The target is a nucleotide pyrophosphohydrolase from Roseburia.

Target sequence: MQGKWVNLYNILKNIEEDFLDYQNRKNLLPIREQLNNIQEFAVWFLQKNPLGMDKEAFIQTKKEIIAILQDIVSAIEENDYVLMHDAITYGVMEYLKACNPELVEAE

Starting nanobody, numbered sequentially along the chain: EVQVVESGGGLVQPGGSLRLSCAASGFTSSSGKRPVAWYRQAPGNQHERVAIIFVLDITEYRDSVKGRFTISRDNAKNTGYLQMNSLKSEDTAVYYCATKRRLSWGDPDDFDYWGQGTQVTVSS

Co-folded model of the target and the binder:
Amino acid sequence: MQGKWVNLYNILKNIEEDFLDYQNRKNLLPIREQLNNIQEFAVWFLQKNPLGMDKEAFIQTKKEIIAILQDIVSAIEENDYVLMHDAITYGVMEYLKACNPELVEAE
Amino acid sequence: EVQVVESGGGLVQPGGSLRLSCAASGFTSSSGKRPVAWYRQAPGNQHERVAIIFVLDITEYRDSVKGRFTISRDNAKNTGYLQMNSLKSEDTAVYYCATKRRLSWGDPDDFDYWGQGTQVTVSS
């Protein structure tokens, strides 16, 4: 599972670098193709508590993760690429880095 | 106007099954992928969440119902379901369905629209 999350992070990082290009940032298709993988990561995180959080901290983190997923779905439905970019860069990718510290050093 | 209507409650013996339905209407733009939650309240108790199906079909269950209850939804019909198997007397309560007005606003656990409730009674 760890190699799968590193791969997902790298895919999302490449997609987010393309969002920095003003002409490309309106294209949500590359993110939509990753929805199953993002969902799998979220389910894994919620089932395993991989950061070892205590009960109260994990309850709040569950709320945050679900809110990130809600933003992603809303961004797809509304074609809101700014919201999508924020949810991926500052939401999903931050949790992927938290679970795989080696990703920070590879930058 | 958004309306939420529960149905499917009734009287059953311990070990029996019921399927609750939650029909939602009046949404103007959504496909019906909104979170659906089931809550219950027994006399003398505070209401408690029984099950929730979030966006992307992520589900959570109260520990006391895990393995016995299954939450689902049919997005084409804007209808949520709670399949309740192996019912126990402790499951006796009024069951309420809830959903959200907007996906991207507010706490994921904060629901705007609630039904009137449907009674489930598990009795020998």
């Amino acid at each position: 599972m760890q190699g799968k999350w590193v791969n997902l992070y790298n895919i999302l990082k490449n997609i987010e670098e393309d969002f920095l290009d003003y002409q490309n940032r309106k294209n949500l298709l590359p993110i939509r193709e990753q929805l199953n993988n993002i969902q799998e990561f979220a389910v894994w995180f919620l089932q395993k508590n991989p950061l070892g959080m205590d009960k109260e901290a994990f309850i709040q983190t569950k709320k945050e993760i679900i809110a990130i997923l809600q933003d992603i779905v809303s961004a797809i439905e509304e074609n809101d690429y700014v919201l999508m970019h924020d949810a991926i860069t500052y939401g999903v990718m931050e949790y992927l880095k938290a679970c795989n510290p080696e990703l920070v050093e590879a930058e | 106007e958004v309306q939420v209507v529960e149905s499917g409650g009734g009287l059953v013996q311990p070990g029996g099954s019921l399927r609750l339905s939650c029909a939602a209407s009046g949404f103007t733009s959504s496909s019906g992928k909104r979170p659906v939650a089931w809550y219950r309240q027994a006399p003398g108790n505070q209401h408690e969440r029984v099950a929730i199906i979030f966006v992307l079909d992520i589900t959570e269950y109260r520990d006391s119902v895990k393995g016995r209850f299954t939450i689902s939804r049919d997005n084409a019909k804007n209808t949520g379901y709670l399949q309740m198997n192996s019912l126990k007397s402790e499951d006796t309560a009024v069951y309420y369905c809830a959903t959200k007005r907007r996906l991207s606003w507010g706490d994921p656990d904060d629901f705007d629209y609630w039904g009137q409730g449907t009674q489930v009674t598990v009795s020998s």

All structures and outcomes here are predictions drawn from modeled interfaces, not measurements.

P35N/L56S, in the binder's CDR1 and CDR2, scores far below the starting design, which serves as the baseline. Binder L56 rests against target Q39, L69 and V73, while P35 only grazes target Q70. The variant has no reliable pose, but serine is probably too small and polar to cover that largely hydrophobic patch.

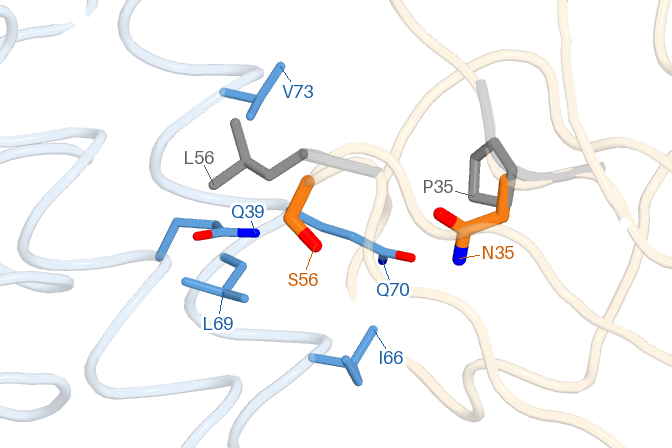
L56S/P35N overlaid on the baseline pose near target Q39, L69, Q70 and V73, with old side chains gray, new ones orange and target residues blue. The close-ups each come from a single predicted structure, whose polar contacts are dashed; a bond that most other predictions lack is treated as absent in the text.

E60D/P108Y, in CDR2 and CDR3, also falls far below the baseline. Binder E60 forms a salt bridge with target K62, and P108 nestles among target K63, I66, A67 and Q70. No dependable pose emerges. Aspartate may be too short for the bridge, or tyrosine too bulky for the proline's site.

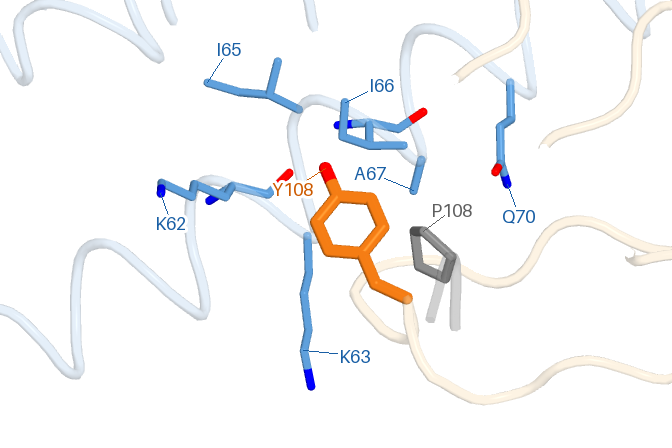
P108Y overlaid on the baseline pose, with target K63, I66, A67 and Q70.

With L103Y/P108Y/D109E, all in CDR3, the design scores far below the baseline. Binder L103 lies against target V73 and hydrogen-bonds to target Q70 through its backbone, while D109 hardly reaches target K63. The new contacts are uncertain. P108Y is a suspect, being shared with the previous variant, but is not isolated.

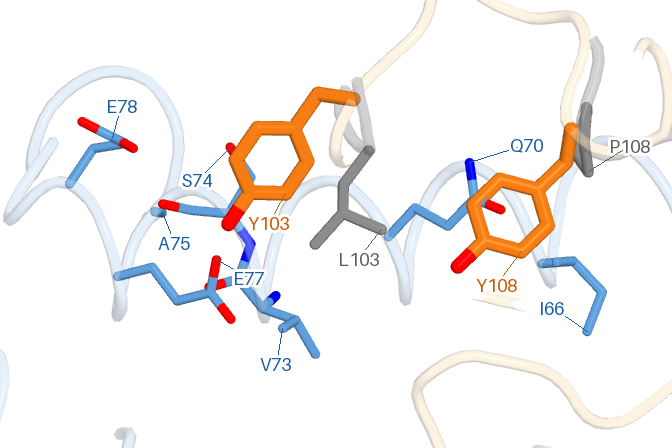
L103Y/P108Y overlaid on the baseline pose, with target I66, Q70 and V73.

F54Y/L103Y/W105R, in CDR2 and CDR3, scores above the baseline and replaces it. Binder Y54 keeps the phenylalanine's contact with target I66. Y103 covers target Q70 and V73 but gives up the backbone hydrogen bond. R105 brushes target D71 and L83, where tryptophan had no lasting contact, and P108 loses target A67. Arginine may suit the nearby acidic residue, but the contacts do not clearly explain the gain.

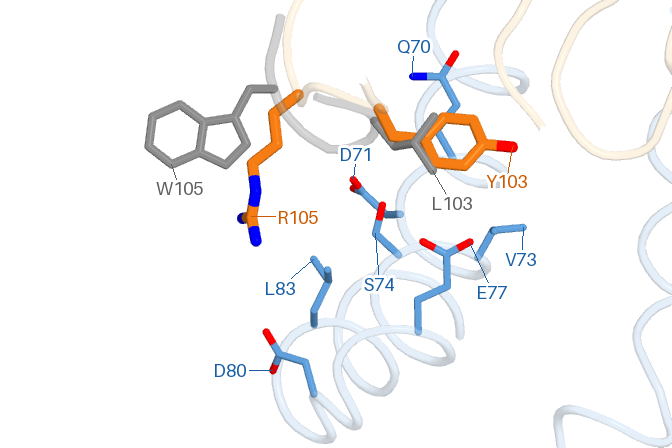
L103Y/W105R beside target Q70, D71, V73 and L83.

S31Y/Y103L, in CDR1 and CDR3, ranks above that baseline and is carried forward. The restored binder L103 still meets target Q70 and V73, and recovers its backbone bond to Q70. Y31 loses the serine's faint contact with target E77. Elsewhere, binder R34 gains a salt bridge to E77 and binder G106 a backbone bond to Q70. These added polar contacts plausibly account for the improvement.

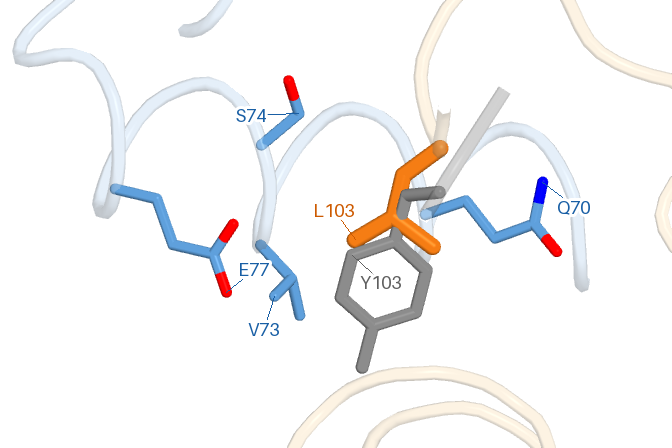
Y103L beside target Q70, V73, S74 and E77.

L56I/L103F, in CDR2 and CDR3, lands far below the baseline. Both binder leucines pair packing with a backbone hydrogen bond, L56 to target Q39 and L103 to target Q70. The variant cannot be placed with confidence. Since both replacements are hydrophobic, shape probably matters at one or both sites.

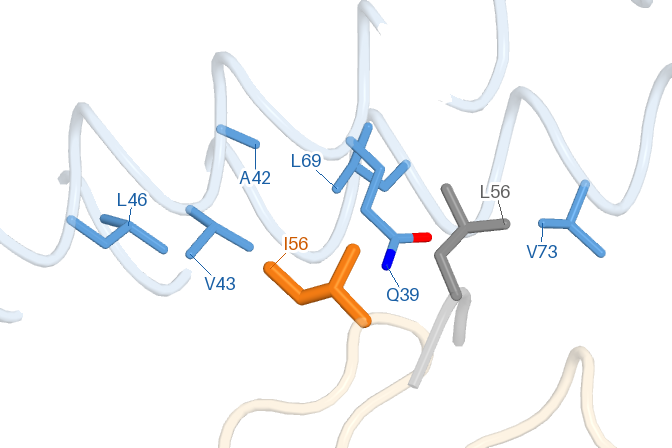
L56I among target Q39, V43, L69 and V73.

The CDR2 pair I58L/E60N scores far below the baseline. Binder residue 58 keeps target V43 but trades I66 for L69. Neutral N60 only skims target K62, losing the salt bridge, and binder G106 loses its backbone bond to target Q70. Both the missing charge pair and the altered packing may contribute.

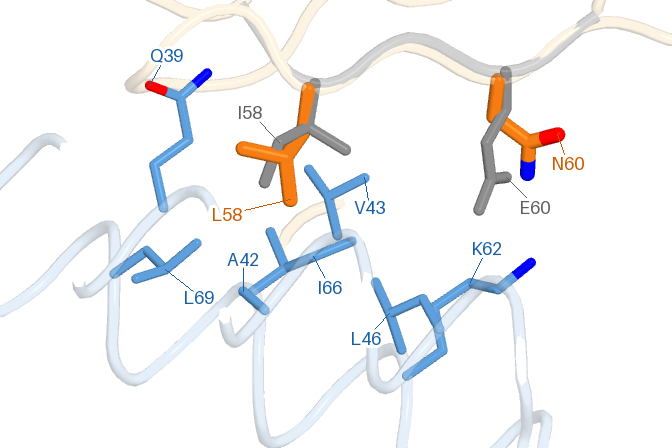
I58L/E60N with target V43, K62, I66 and L69.

P35Y/P108N/D109Q, in CDR1 and CDR3, comes out far below the baseline. Binder P108 sits against target K63 and I66, whereas P35 and D109 make only marginal contact. There is no trustworthy new pose, but removing two prolines could loosen the loops as well as sacrifice packing.

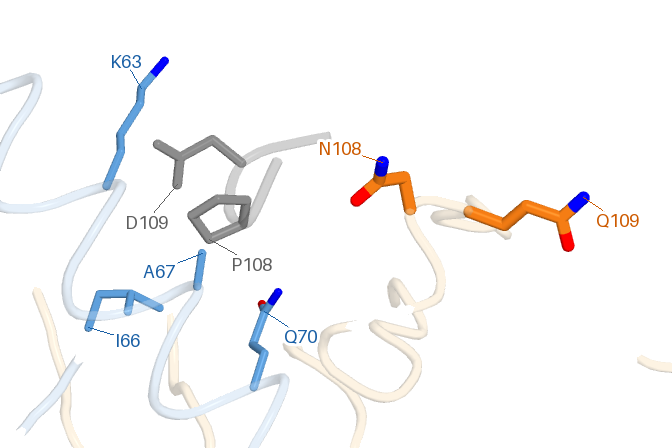
P108N/D109Q overlaid on the baseline pose, with target K63, I66, A67 and Q70.

R34N/G106T, in CDR1 and CDR3, scores above the baseline and takes its place. Binder N34 gives up the salt bridge with target E77. T106 retains the glycine's backbone bond to target Q70 and adds a second hydrogen bond to it, as threonine's hydroxyl allows. Binder P108 also regains target A67 and Q70. A better-seated CDR3 appears to outweigh the lost bridge.

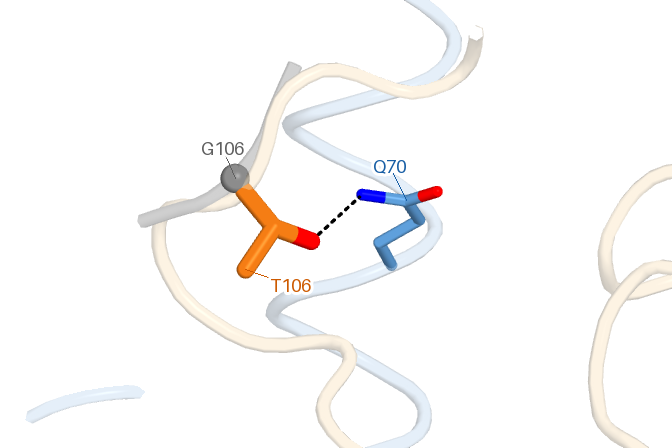
G106T beside target Q70.

N34R/K100Q/P108Y, in the same two loops, drops far below the new baseline. Binder R34 recovers target E77, but Q100 loses the lysine's hydrogen bond to target Q70, and Y108 loses the proline's contact with target A67. The backbone bonds from binder L103, R105 and T106 all disappear. New contacts, including a salt bridge from R105 to target D71, apparently cannot make up for that network.

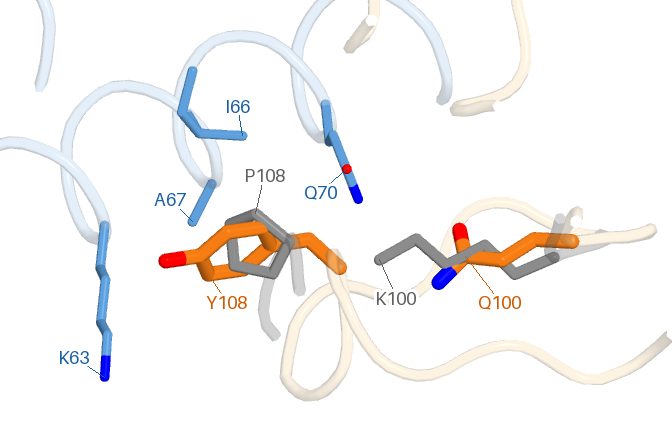
P108Y/K100Q with target K63, I66, A67 and Q70.

The CDR3 pair K100S/S104Y scores below the baseline. Binder S100 no longer reaches target Q70, and residue 104 exchanges glancing contacts with target D71, S74 and L83 for one with Q70. Binder L103 and R105 lose their backbone bonds, and L103 leaves target V73. CDR1 picks up target V73 and S74, seemingly a poor substitute for the CDR3 contacts.

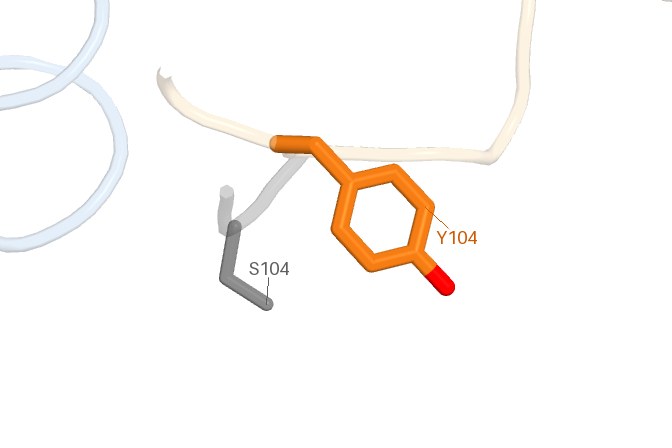
S104Y, with the baseline binder overlaid on the new pose and no target residue close enough to draw.

With S30T/L56T, in CDR1 and CDR2, the design sits far below the baseline. Binder S30 scarcely meets target E77, so suspicion falls on L56 and its hold on target Q39, L69 and V73. The pose is unresolved, but threonine, like serine and isoleucine, may fail to reproduce leucine's fit.

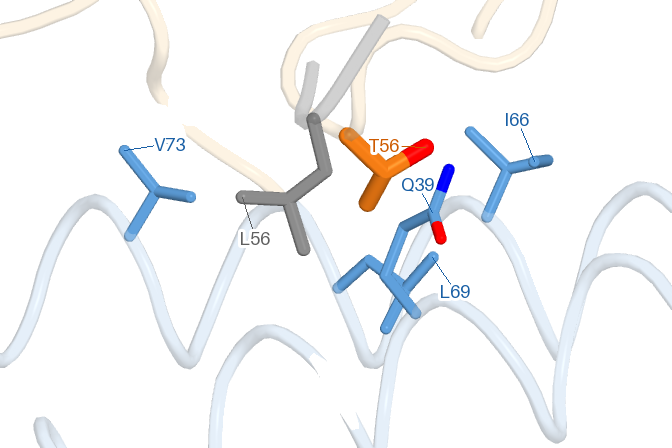
L56T overlaid on the baseline pose, with target Q39, L69 and V73.

R105F/T106Y, in CDR3, ranks below the baseline. Binder F105 loses the arginine's backbone bond to target D71, and Y106 leans on target K63 instead of hydrogen-bonding to Q70. The pose shifts and CDR1 gains contacts, while binder L103 loses target V73 and its bond to Q70, and binder D107 loses its salt bridge with target K63. Two adjacent aromatic rings may not suit the loop's baseline position.

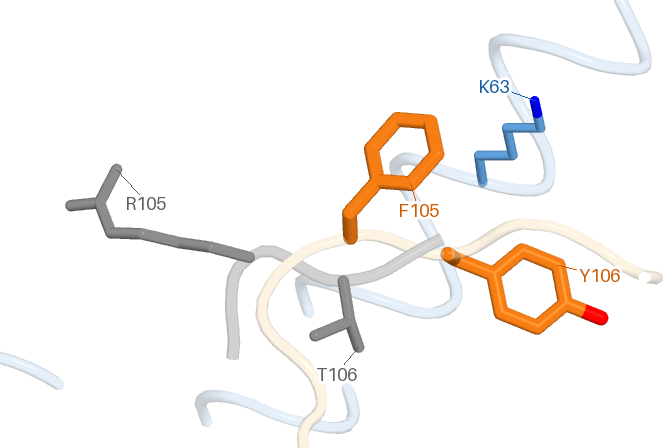
T106Y/R105F near target K63, with the baseline binder overlaid on the new pose.

I58V/E60Q, in CDR2, scores far below the baseline. No reliable pose shows what becomes of the contacts. Valine shortens the binder side chain that spans target V43 and I66. Glutamine keeps glutamate's length but cannot form a salt bridge with target K62. Either change could be responsible.

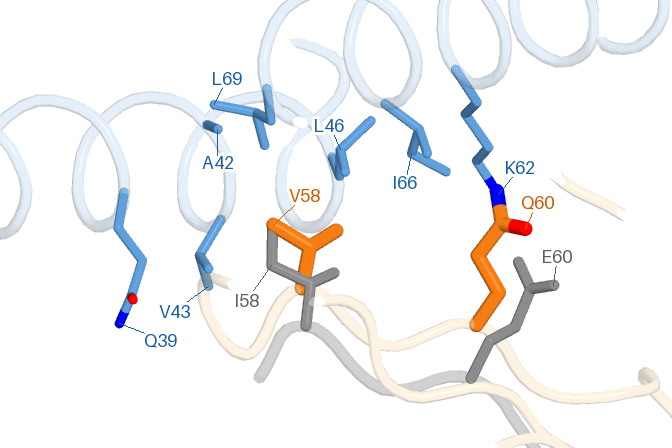
I58V/E60Q with target V43, K62 and I66.

I58F/L103T/T106N, in CDR2 and CDR3, likewise falls far below the baseline. It alters the binder's packing against target V43, I66 and V73, along with two residues that hydrogen-bond to target Q70. With the variant's placement uncertain, the contacts cannot single out a cause.

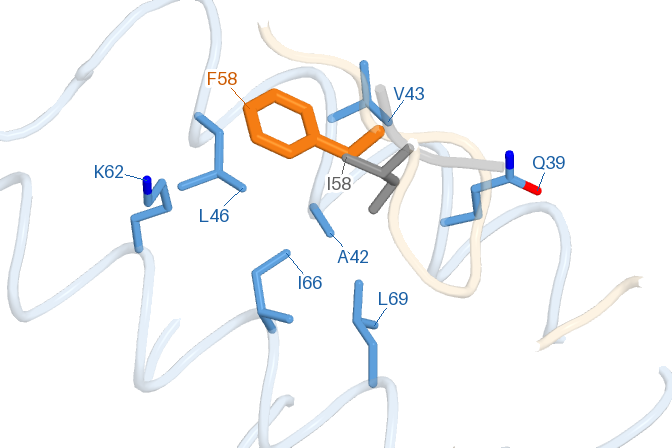
I58F among target V43, L46, I66 and L69.

Y54F/L103F/P108Y, in CDR2 and CDR3, puts the design far below the baseline. Binder F54 still meets target I66, but the pose moves. F103 leaves target V73 for I66, A67 and Q70, and Y108 retains only target K63. Binder I58 loses target V43, and binder R105 and T106 lose their backbone bonds, although CDR1 gains contacts. The larger rings probably displace CDR3.

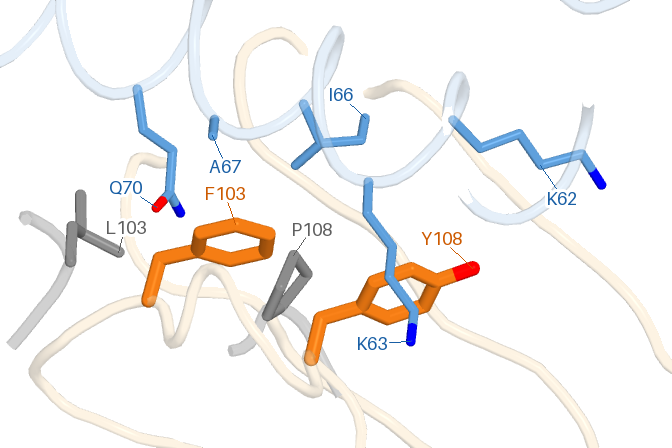
L103F/P108Y near target K63, I66, A67 and Q70, with the baseline binder overlaid on the new pose.

I58M/S104D/R105Y, across the same loops, scores far below the baseline. In a shifted pose, binder M58 reaches target Q39, A42, V43 and L69 but leaves I66. D104 has no stable contact, and Y105 turns from target D71 to K62, K63 and I66. Binder L103 loses its packing and T106 its backbone bond. The broader contacts seem to come at the expense of the CDR3 fit.

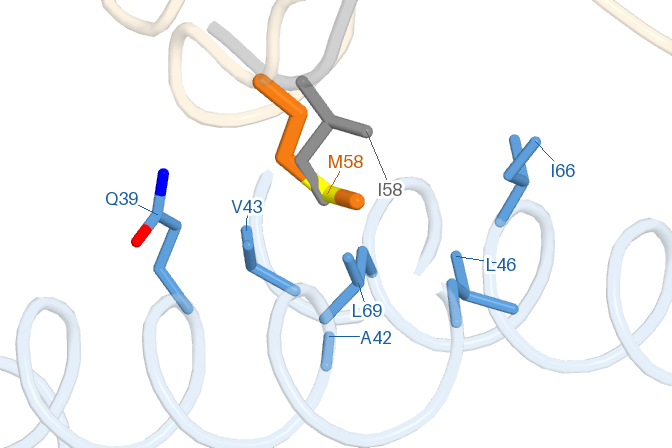
I58M among target Q39, A42, V43, I66 and L69.

E60Y/D107L, in CDR2 and CDR3, comes in far below the baseline. Binder E60 and D107 form salt bridges with target K62 and K63, respectively. The variant yields no convincing pose, plausibly because both lysines lose their charged partners.

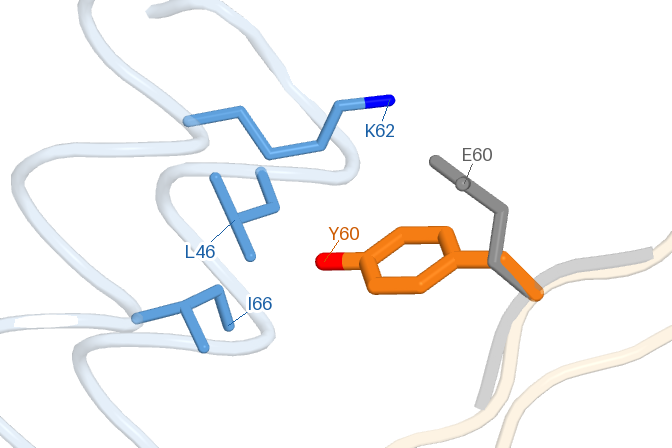
E60Y overlaid on the baseline pose, with target L46, K62 and I66.

The best design overall is the baseline set by R34N/G106T. It differs from the starting nanobody by S31Y/R34N/F54Y/W105R/G106T, scores far above it and has a confidently predicted interface.

Its sequence: EVQVVESGGGLVQPGGSLRLSCAASGFTSSYGKNPVAWYRQAPGNQHERVAIIYVLDITEYRDSVKGRFTISRDNAKNTGYLQMNSLKSEDTAVYYCATKRRLSRTDPDDFDYWGQGTQVTVSS

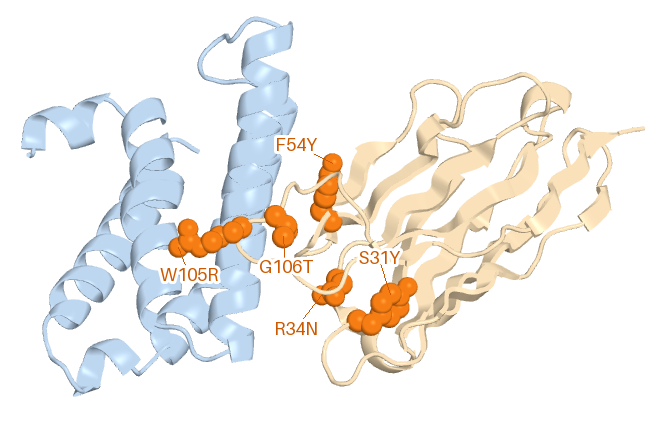
The whole final complex, with the target pale blue, the binder pale orange and the side chains that differ from the start as orange spheres.

The predictions favor a binder that covers the target's helical hydrophobic patch with closely fitted CDR2 side chains. These are an aromatic at 54 against target I66, valine at 55 against target L69, Q70 and V73, leucine at 56 against target Q39, L69 and V73, and isoleucine at 58 between target V43 and I66. They also favor acidic partners for target K62 and K63, supplied by binder E60 and D107. In CDR3, binder K100, L103 and a small, hydroxyl-bearing T106 hydrogen-bond to target Q70, the R105 backbone holds target D71, and compact P108 lies against the helix.

Variants that replace binder L56, I58, E60, K100 or P108 all score lower, even with similar side chains. The predictions also disfavor bulk that displaces CDR3, although tyrosine at 103 can be tolerated, and extra CDR1 contacts do not appear to repay lost CDR3 hydrogen bonds. Because every variant combines substitutions and binder V55 is never varied, these preferences for individual positions remain inferences.